The surface of the Bacillota cell division protein ZapA that this nanobody covers is almost entirely helical. It combines a nonpolar patch, rich in leucine, valine and alanine, with polar stretches bearing acidic and amide side chains. Nothing here is measured in a laboratory: both the structures and the effect of each substitution are computed.

Target sequence: MPNILMMPGSQRRKTPRPWVVEILLTRKDEKQGENRVTVQIMGDEYTIVGSATDDYINDLIKNVEERIRAVSTAHGDAKLSKTQLAVLVALQVTDELQQLRMEHEKMVKLLQEAK

Starting nanobody sequence: EVQLVESGGGVVQPGGSLRLSCAASGFTFGLYTMYWYRQAAGIERELIASITVSGGTYYVDSVKGRFTISRDNSENTMYLQMNSLRAEDTGLYYCTARGFEFEGGSNVYLYSYWGQGTLVTVSS

Here is the predicted structure of the unmutated complex.
């Protein structure tokens, strides 16, 4: 259960991956509190609520909107539904993440073998 | 017919610059994430840079600040500007493309294409 009352100090300590540490440090750089960003995605309004910065949330939304536009333009004659557009964007993002994860795992293995 | 054709490789001194191009045809370029891979003799290909459909970029640490990936969707071309080249940058540079397309109904296809590579040699 995500809970607005769960402040950064309530999280259990772990040896975080670099990106997790960066997220925690970003929260230290801003006043603790709840941010609300209202955006429109494919004509529908959403309000995103959480402890992330406005800039971070807006960057996520910009990325998603640019992908939706690219997919929609590339399939213009097909007139994809909102669901189909969302599925393609999700596949794009997931595949990009997986390619980076595979490269990261290769790098970690090479560093271990160089010891 | 799908083609990815790399060009711009060559021999350059350490500290020099090269600009690689990857000309694409036969698919909807703007729908694809584009990647540059590098292969030095005797080792596996490594991803060195990527540029997404939305223009987001990624670089491995060894090239950050020296290499710049870009794309021009109107020309169906991706670029890699390589500055401050080092001997360790020597290798065969491949352009790749990955993308998903709906092909009617519920059919989604993943396409993945590779070029033949362009050779970069950094030596005095």
């Amino acid at each position: 259960m995500p809970n607005i009352l769960m402040m950064p100090g309530s999280q259990r300590r772990k040896t975080p991956r670099p990106w997790v540490v960066e997220i925690l440090l970003t929260r230290k750089d801003e006043k603790q509190g709840e941010n609300r960003v209202t955006v429109q995605i494919m004509g529908d309004e959403y309000t995103i609520v959480g402890s992330a910065t406005d800039d971070y949330i807006n960057d996520l939304i910009k990325n998603v909107e640019e992908r939706i536009r690219a997919v929609s333009t590339a399939h213009g004659d097909a007139k994809l539904s909102k669901t189909q557009l969302a599925v393609l964007v999700a596949l794009q993002v997931t595949d990009e993440l997986q390619q980076l994860r595979m490269e990261h795992e290769k790098m970690v293995k090479l560093l271990q073998e160089a010891k | 017919e799908v083609q990815l054709v790399e060009s711009g490789g060559g021999v350059v001194q350490p500290g020099g610059s090269l600009r690689l191009s990857c000309a694409a045809s036969g698919f909807t370029f703007g729908l694809y994430t584009m990647y540059w891979y590098r292969q030095a003799a005797g080792i596996e290909r490594e991803l060195i840079a990527s540029i997404t459909v939305s223009g987001g970029t990624y670089y491995v640490d060894s090239v950050k600040g020296r290499f710049t990936i870009s794309r021009d969707n109107s020309e169906n071309t991706m670029y890699l500007q390589m500055n401050s080249l080092r001997a360790e940058d020597t290798g065969l540079y491949y352009c790749t493309a990955r993308g998903f397309e709906f092909e009617g109904g519920s059919n989604v296809y993943l396409y993945s294409y590779w070029g033949q590579g362009t050779l970069v040699t950094v030596s005095s």

Residues are numbered sequentially along each chain, not by an antibody scheme. Initially, the binder's CDR1 lies against target V71, A74, H75, E96 and Q99, its CDR2 against N63, E66, E96 and L100, and its CDR3 against residues from L80 to Q99. The framework reaches target E103 and K106. Each round modifies the parent sequence, meaning the best design so far.

## Round 1: positions 54 and 58

Once S to L at position 54 and Y to I at position 58 are introduced in CDR2, the predicted interaction weakens. L54 rests against target N63, E66 and R67 but cannot form the serine's hydrogen bond to N63, while I58 still meets target L100. Binder T33, Y35 and R45 also lose contacts. The two effects cannot be separated, and neither substitution is kept.

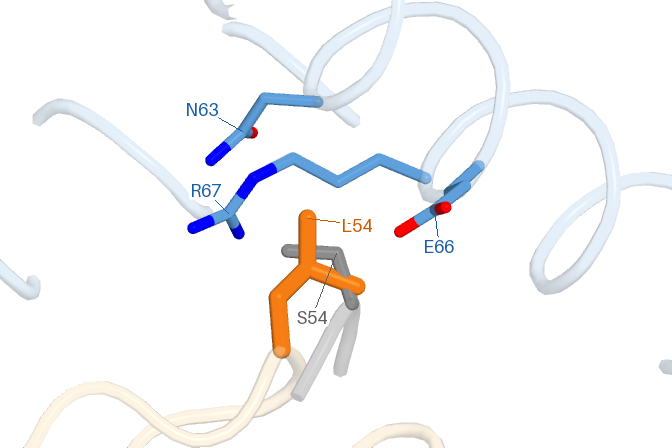
S to L at position 54, with the old side chain in gray, the new one in orange, and target N63, E66 and R67 in blue. Each close-up shows one of several predicted models, with close polar atoms joined by dashes; the description keeps to bonds found in a majority of the models.

## Round 2: position 108

In the variant with V to L at position 108, modelled binding is stronger than in the parent sequence. The CDR3 valine only grazes target L88 and L91, whereas leucine, one carbon larger, settles against both. Better filling of this nonpolar patch probably explains the gain, and L108 is carried forward.

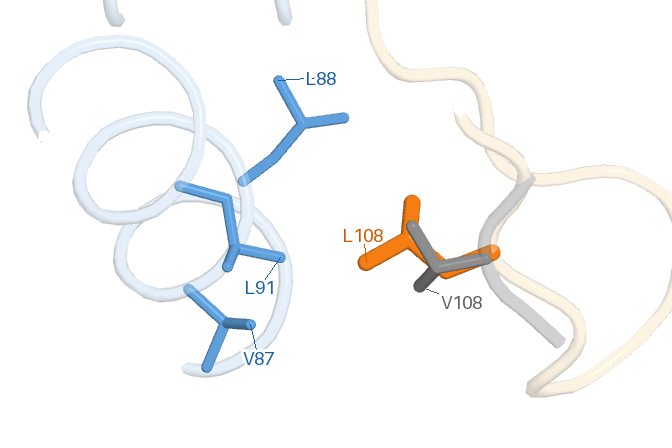
V to L at position 108, beside target V87, L88 and L91.

## Round 3: positions 30 and 35

With G to E at position 30 and Y to V at position 35, predicted affinity falls sharply. In the parent's CDR1, G30 skims target A70 and Y35 lies against target Q99. The variant cannot be placed reliably, so it is unclear whether the added charge or the missing ring is responsible. Both substitutions are dropped.

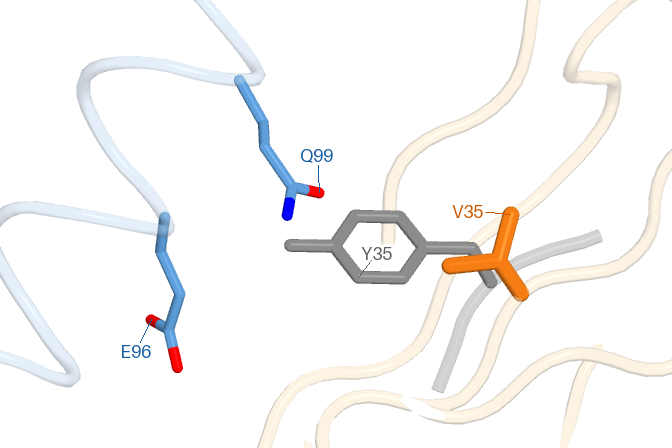
Y to V at position 35, with target E96 and Q99.

## Round 4: positions 98 and 101

Substituting R to L at position 98 and E to L at position 101 renders the binder far less sticky in the prediction. In CDR3, R98 forms a salt bridge with target D95 and leans on Q99, while E101 only brushes target H75. Leucine cannot pair with aspartate, a plausible cause, although the variant's binding geometry is uncertain. The parent sequence stands.

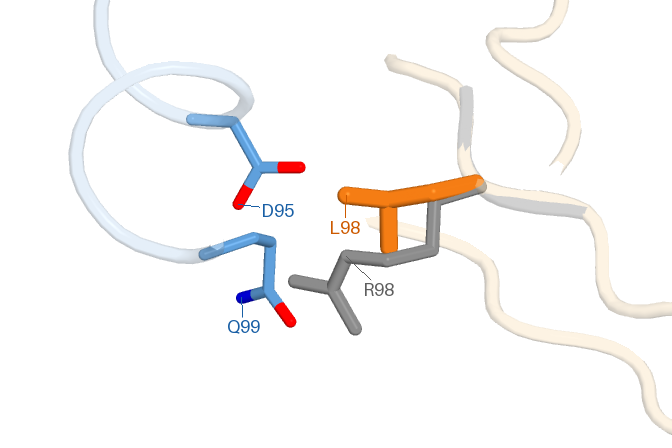
R to L at position 98 near target D95 and Q99, with the variant superimposed on the parent's pose.

## Round 5: positions 103 and 108

Computed engagement by the variant with E to P at position 103 and L to V at position 108 stays about the same. Binder position 103 makes no stable contact with either side chain. V108 retains target L88 but gives up L91. Given round 2, a loss might be expected; the proline may compensate, but the contacts do not establish this. The parent sequence keeps E103 and L108.

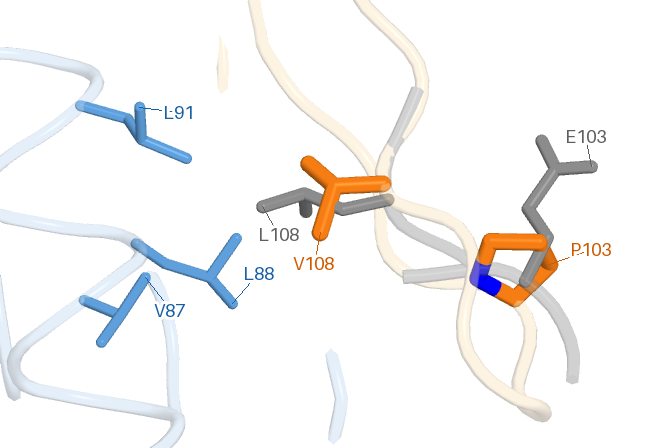
L to V at position 108 and E to P at position 103, with target V87, L88 and L91.

## Round 6: positions 98, 100 and 101

Once R to H at position 98, F to L at position 100 and E to H at position 101 are introduced, the modelled interaction weakens greatly. The parent's F100 spans target L88, L91, Q92 and D95, and leucine offers less surface. Histidine, shorter than arginine and mostly neutral, is unlikely to preserve the bridge to D95. Without a dependable variant structure, both explanations remain inferences. Nothing is retained.

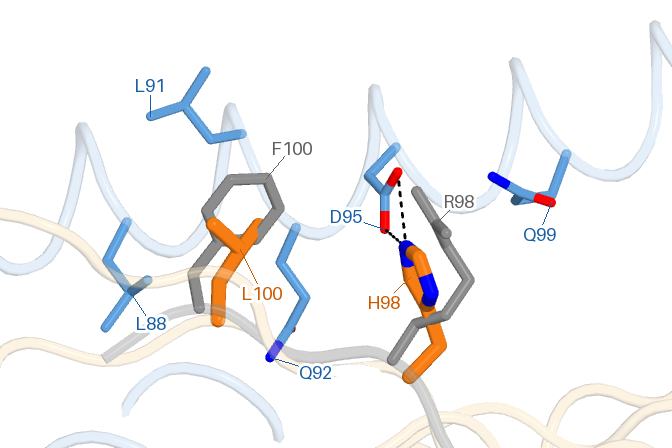
F to L at position 100 and R to H at position 98, with target L88, L91, Q92, D95 and Q99.

## Round 7: position 54

In the variant with S to K at position 54, predicted binding is weaker than in the parent sequence. Lysine gains a salt bridge to target E66 but forfeits the hydrogen bond to N63. As in round 1, binder T33 and Y35 lose their packing against target E96 and Q99, suggesting that a larger residue here disturbs the seating of the binder. S54 stays.

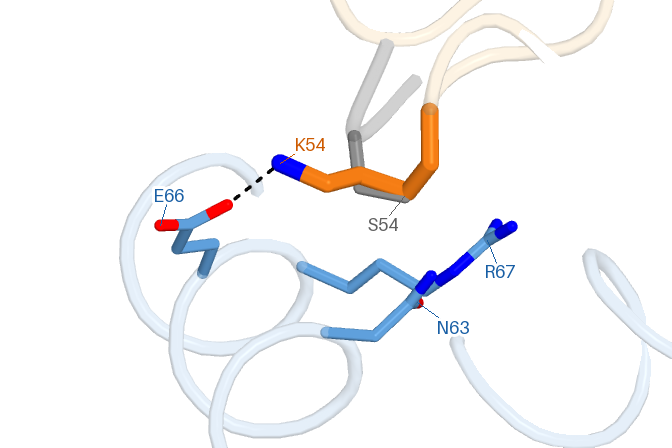
S to K at position 54, beside target N63, E66 and R67.

## Round 8: positions 35 and 58

With Y to L at position 35 and Y to T at position 58, expected affinity drops steeply. The substitutions remove the rings that cover target Q99 and L100, respectively, and no trustworthy arrangement of the complex emerges. As in round 3, a large loss accompanies replacement of Y35, though neither round isolates it. Both tyrosines remain.

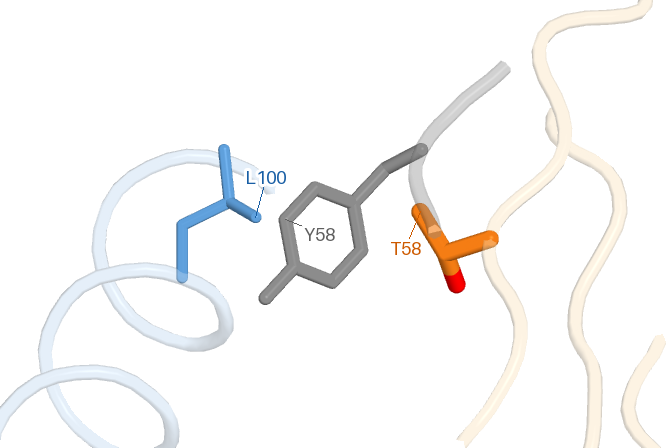
Y to T at position 58, next to target L100.

## Round 9: position 98

Substituting R to I at position 98 makes the binder adhere far less well in the prediction, and its placement becomes uncertain. This single substitution shows that losing R98 suffices for a large loss. Isoleucine presumably leaves target D95 without its charged partner, and the arginine is retained.

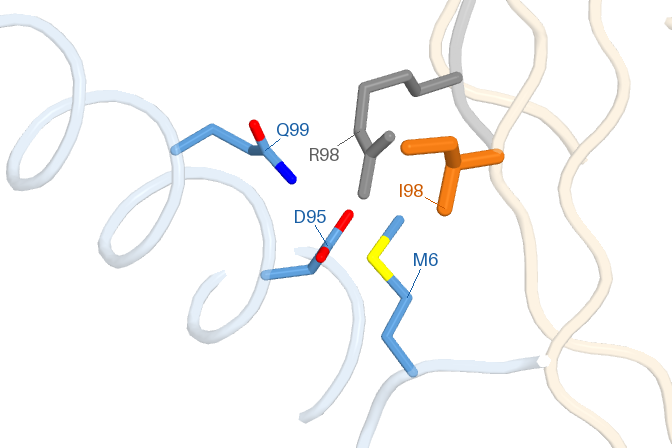
R to I at position 98, with target M6, D95 and Q99.

## Round 10: positions 35 and 98

Predicted engagement by the variant with Y to N at position 35 and R to S at position 98 wanes severely. Both original residues touch target Q99, and R98 also pairs with D95. The new contacts cannot be assigned with confidence, but small neutral polar groups seem unable to replace that reach and charge. The variant is discarded.

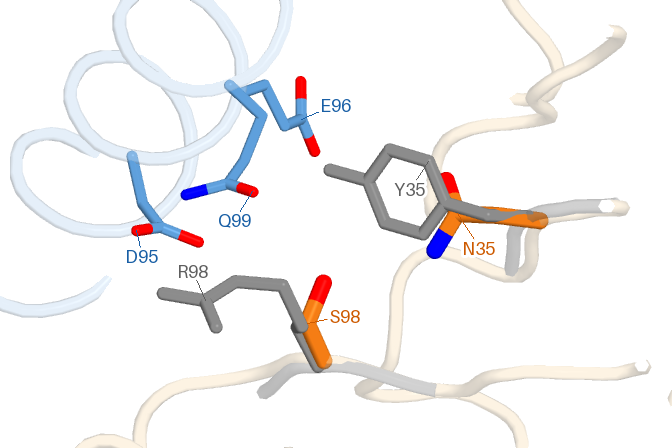
R to S at position 98 and Y to N at position 35, overlaid on the parent's pose with target D95, E96 and Q99.

## Round 11: positions 56 and 101

Once G to W at position 56 and E to R at position 101 are introduced, the predicted interaction strengthens. Where glycine makes no lasting contact, the broad ring of W56 covers target D59, L60 and N63, extending the footprint of CDR2. R101 lies against target H75, which the glutamate only grazes, and donates a hydrogen bond to the backbone of A74. Either or both may supply the gain, and both enter the parent sequence.

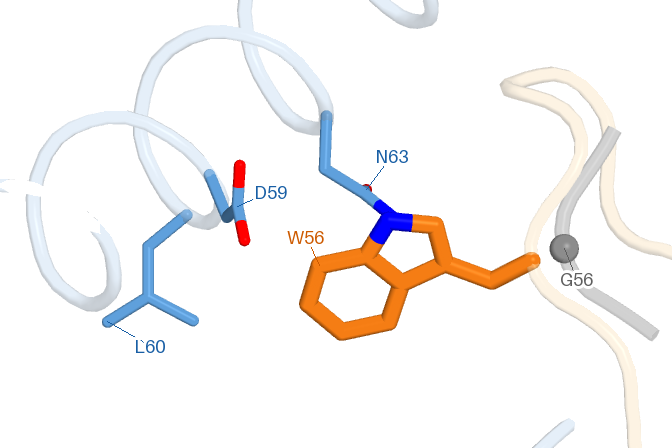
G to W at position 56, with target D59, L60 and N63.

## Round 12: positions 110 and 112

In the variant with L to K at position 110 and S to D at position 112, computed binding is weaker than in the parent sequence. Like the leucine, K110 makes only marginal contact with target D95, forming no salt bridge, and position 112 has no persistent partner before or after. The contacts do not explain the loss, and these CDR3 substitutions are set aside.

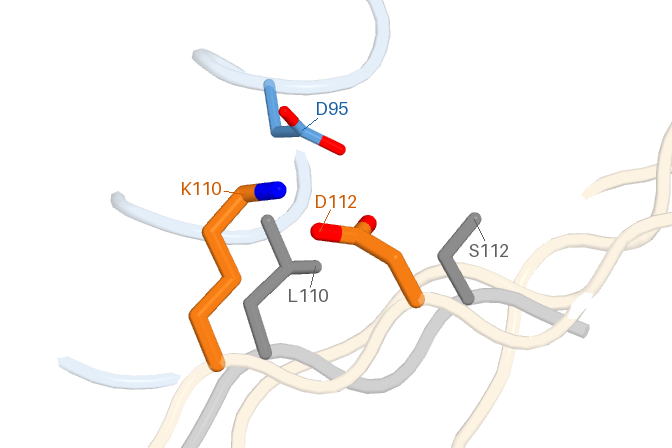
L to K at position 110 and S to D at position 112, with target D95.

## Round 13: positions 53, 98 and 102

With V to N at position 53, R to Y at position 98 and F to N at position 102, predicted affinity plummets. In the parent, V53 meets target R67 and F102 nestles against target L80, Q84 and L88. The variant has no reliable binding mode and is dropped. Losing the R98 salt bridge could alone account for this, so little follows about the two asparagines.

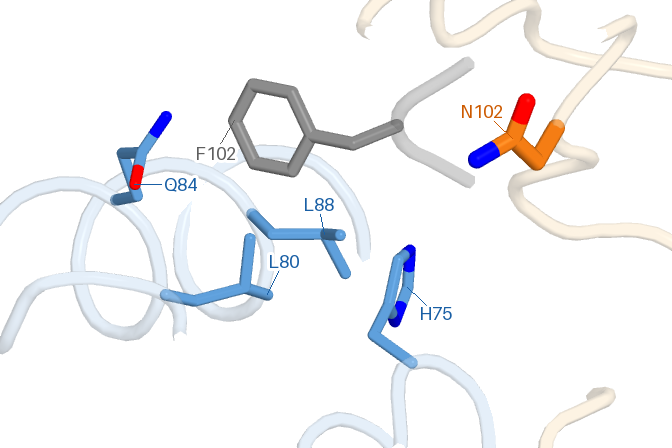
F to N at position 102, placed on the parent's pose beside target H75, L80, Q84 and L88.

## Round 14: positions 56, 101 and 108

Substituting W to N at position 56, R to E at position 101 and L to V at position 108 loosens the binder's modelled hold. N56 hydrogen-bonds to target N63 but lacks the tryptophan's coverage, E101 loses the bond to the target A74 backbone, and V108 scarcely reaches target L91. This agrees with rounds 2 and 11 without ranking the three positions. The parent sequence is unchanged.

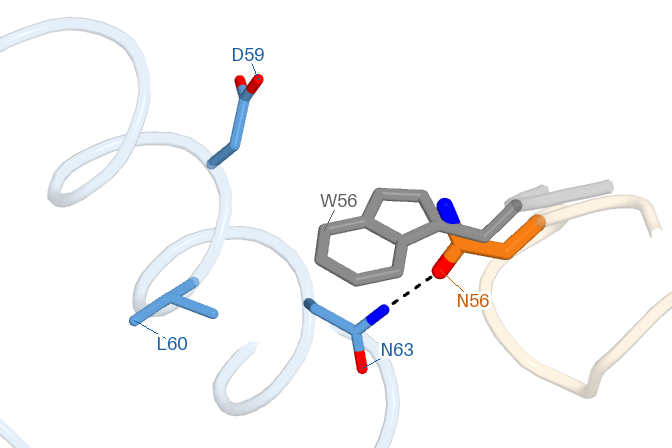
W to N at position 56, with target D59, L60 and N63.

## Round 15: position 32

Predicted engagement by the variant with Y to H at position 32 declines drastically. Neither residue touches the target consistently, so the contacts offer no explanation. The tyrosine may support the shape of CDR1 or its neighbouring loops, and it is kept.

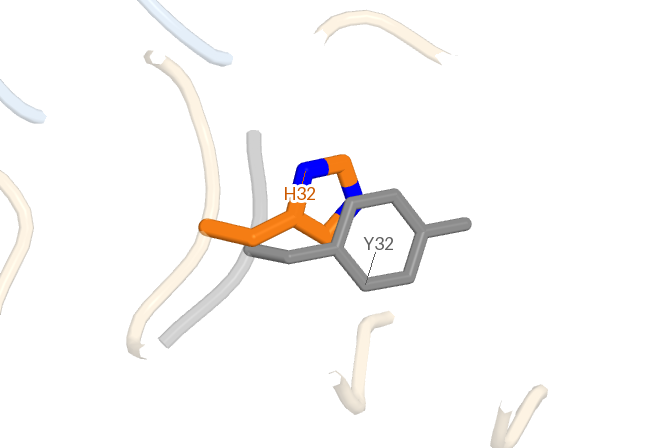
Y to H at position 32, with no target residue near enough to be drawn.

## Round 16: positions 31, 52 and 107

Once L to S at position 31, T to H at position 52 and N to R at position 107 are introduced, the computed interaction strengthens. H52 preserves the threonine's packing against target E96 and adds a hydrogen bond to it. S31 sits against target A70 instead of V71 and A74, while position 107 remains without a steady partner. Binder V53 gains target Q92, and binder S54 trades E66 for R67. The new hydrogen bond is a plausible contributor, but no substitution is isolated, and all three are carried forward.

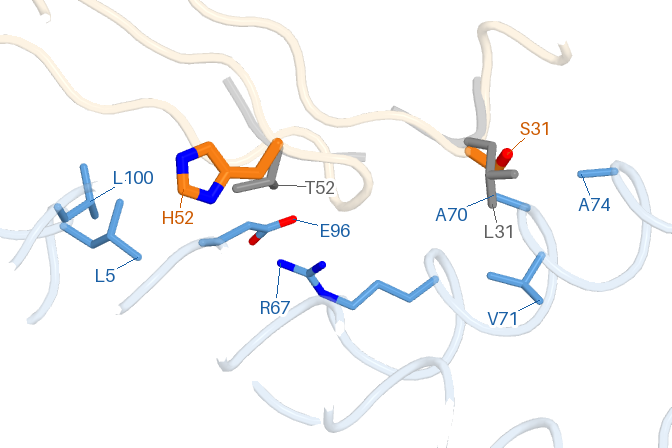
L to S at position 31 and T to H at position 52, with target residues including A70, V71, A74 and E96.

## Round 17: position 110

In the variant with L to V at position 110, expected binding is weaker than in the parent sequence. Only a glancing contact with target D95 disappears. Since lysine preserves that contact in the weaker variant of round 12, leucine may matter instead for the conformation of CDR3. L110 is retained.

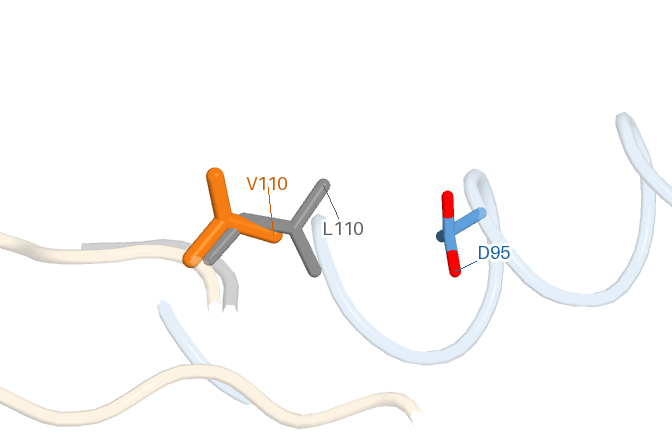
L to V at position 110, near target D95.

## What the predictions favor

The best design overall is that of round 16, which is predicted to bind far better than the starting nanobody and has a confidently modelled interface. It carries L108 from round 2, W56 and R101 from round 11, and S31, H52 and R107 from round 16.

Final sequence: EVQLVESGGGVVQPGGSLRLSCAASGFTFGSYTMYWYRQAAGIERELIASIHVSGWTYYVDSVKGRFTISRDNSENTMYLQMNSLRAEDTGLYYCTARGFRFEGGSRLYLYSYWGQGTLVTVSS

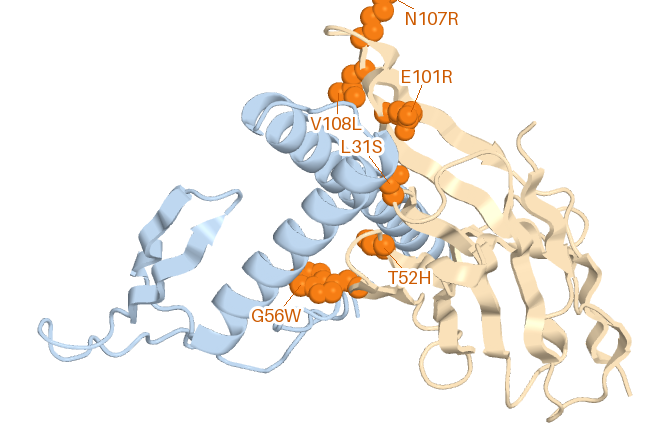
The final complex, with the target in pale blue, the binder in pale orange, and side chains that differ from the start as orange spheres.

The predictions most clearly favor a long, positive side chain at binder position 98, where arginine pairs with target D95. Beside it, they favor large nonpolar residues, F100, F102 and L108, over the patch formed by target L80, L88 and L91, although only position 108 is tested alone. Small, hydrogen-bonding S54 suits target N63, and the rings of Y35 and Y58 appear to suit target Q99 and L100. Evidence from combined substitutions supports a broad aromatic at position 56, arginine at 101 reaching the target A74 backbone, and histidine at 52 joining T33 in hydrogen bonding to target E96.

The predictions disfavor replacing R98 with an uncharged residue, enlarging S54 even to gain a salt bridge, and combinations that remove Y35. They also favor leaving Y32 and L110 in place, since a residue with little or no target contact is not necessarily free to change.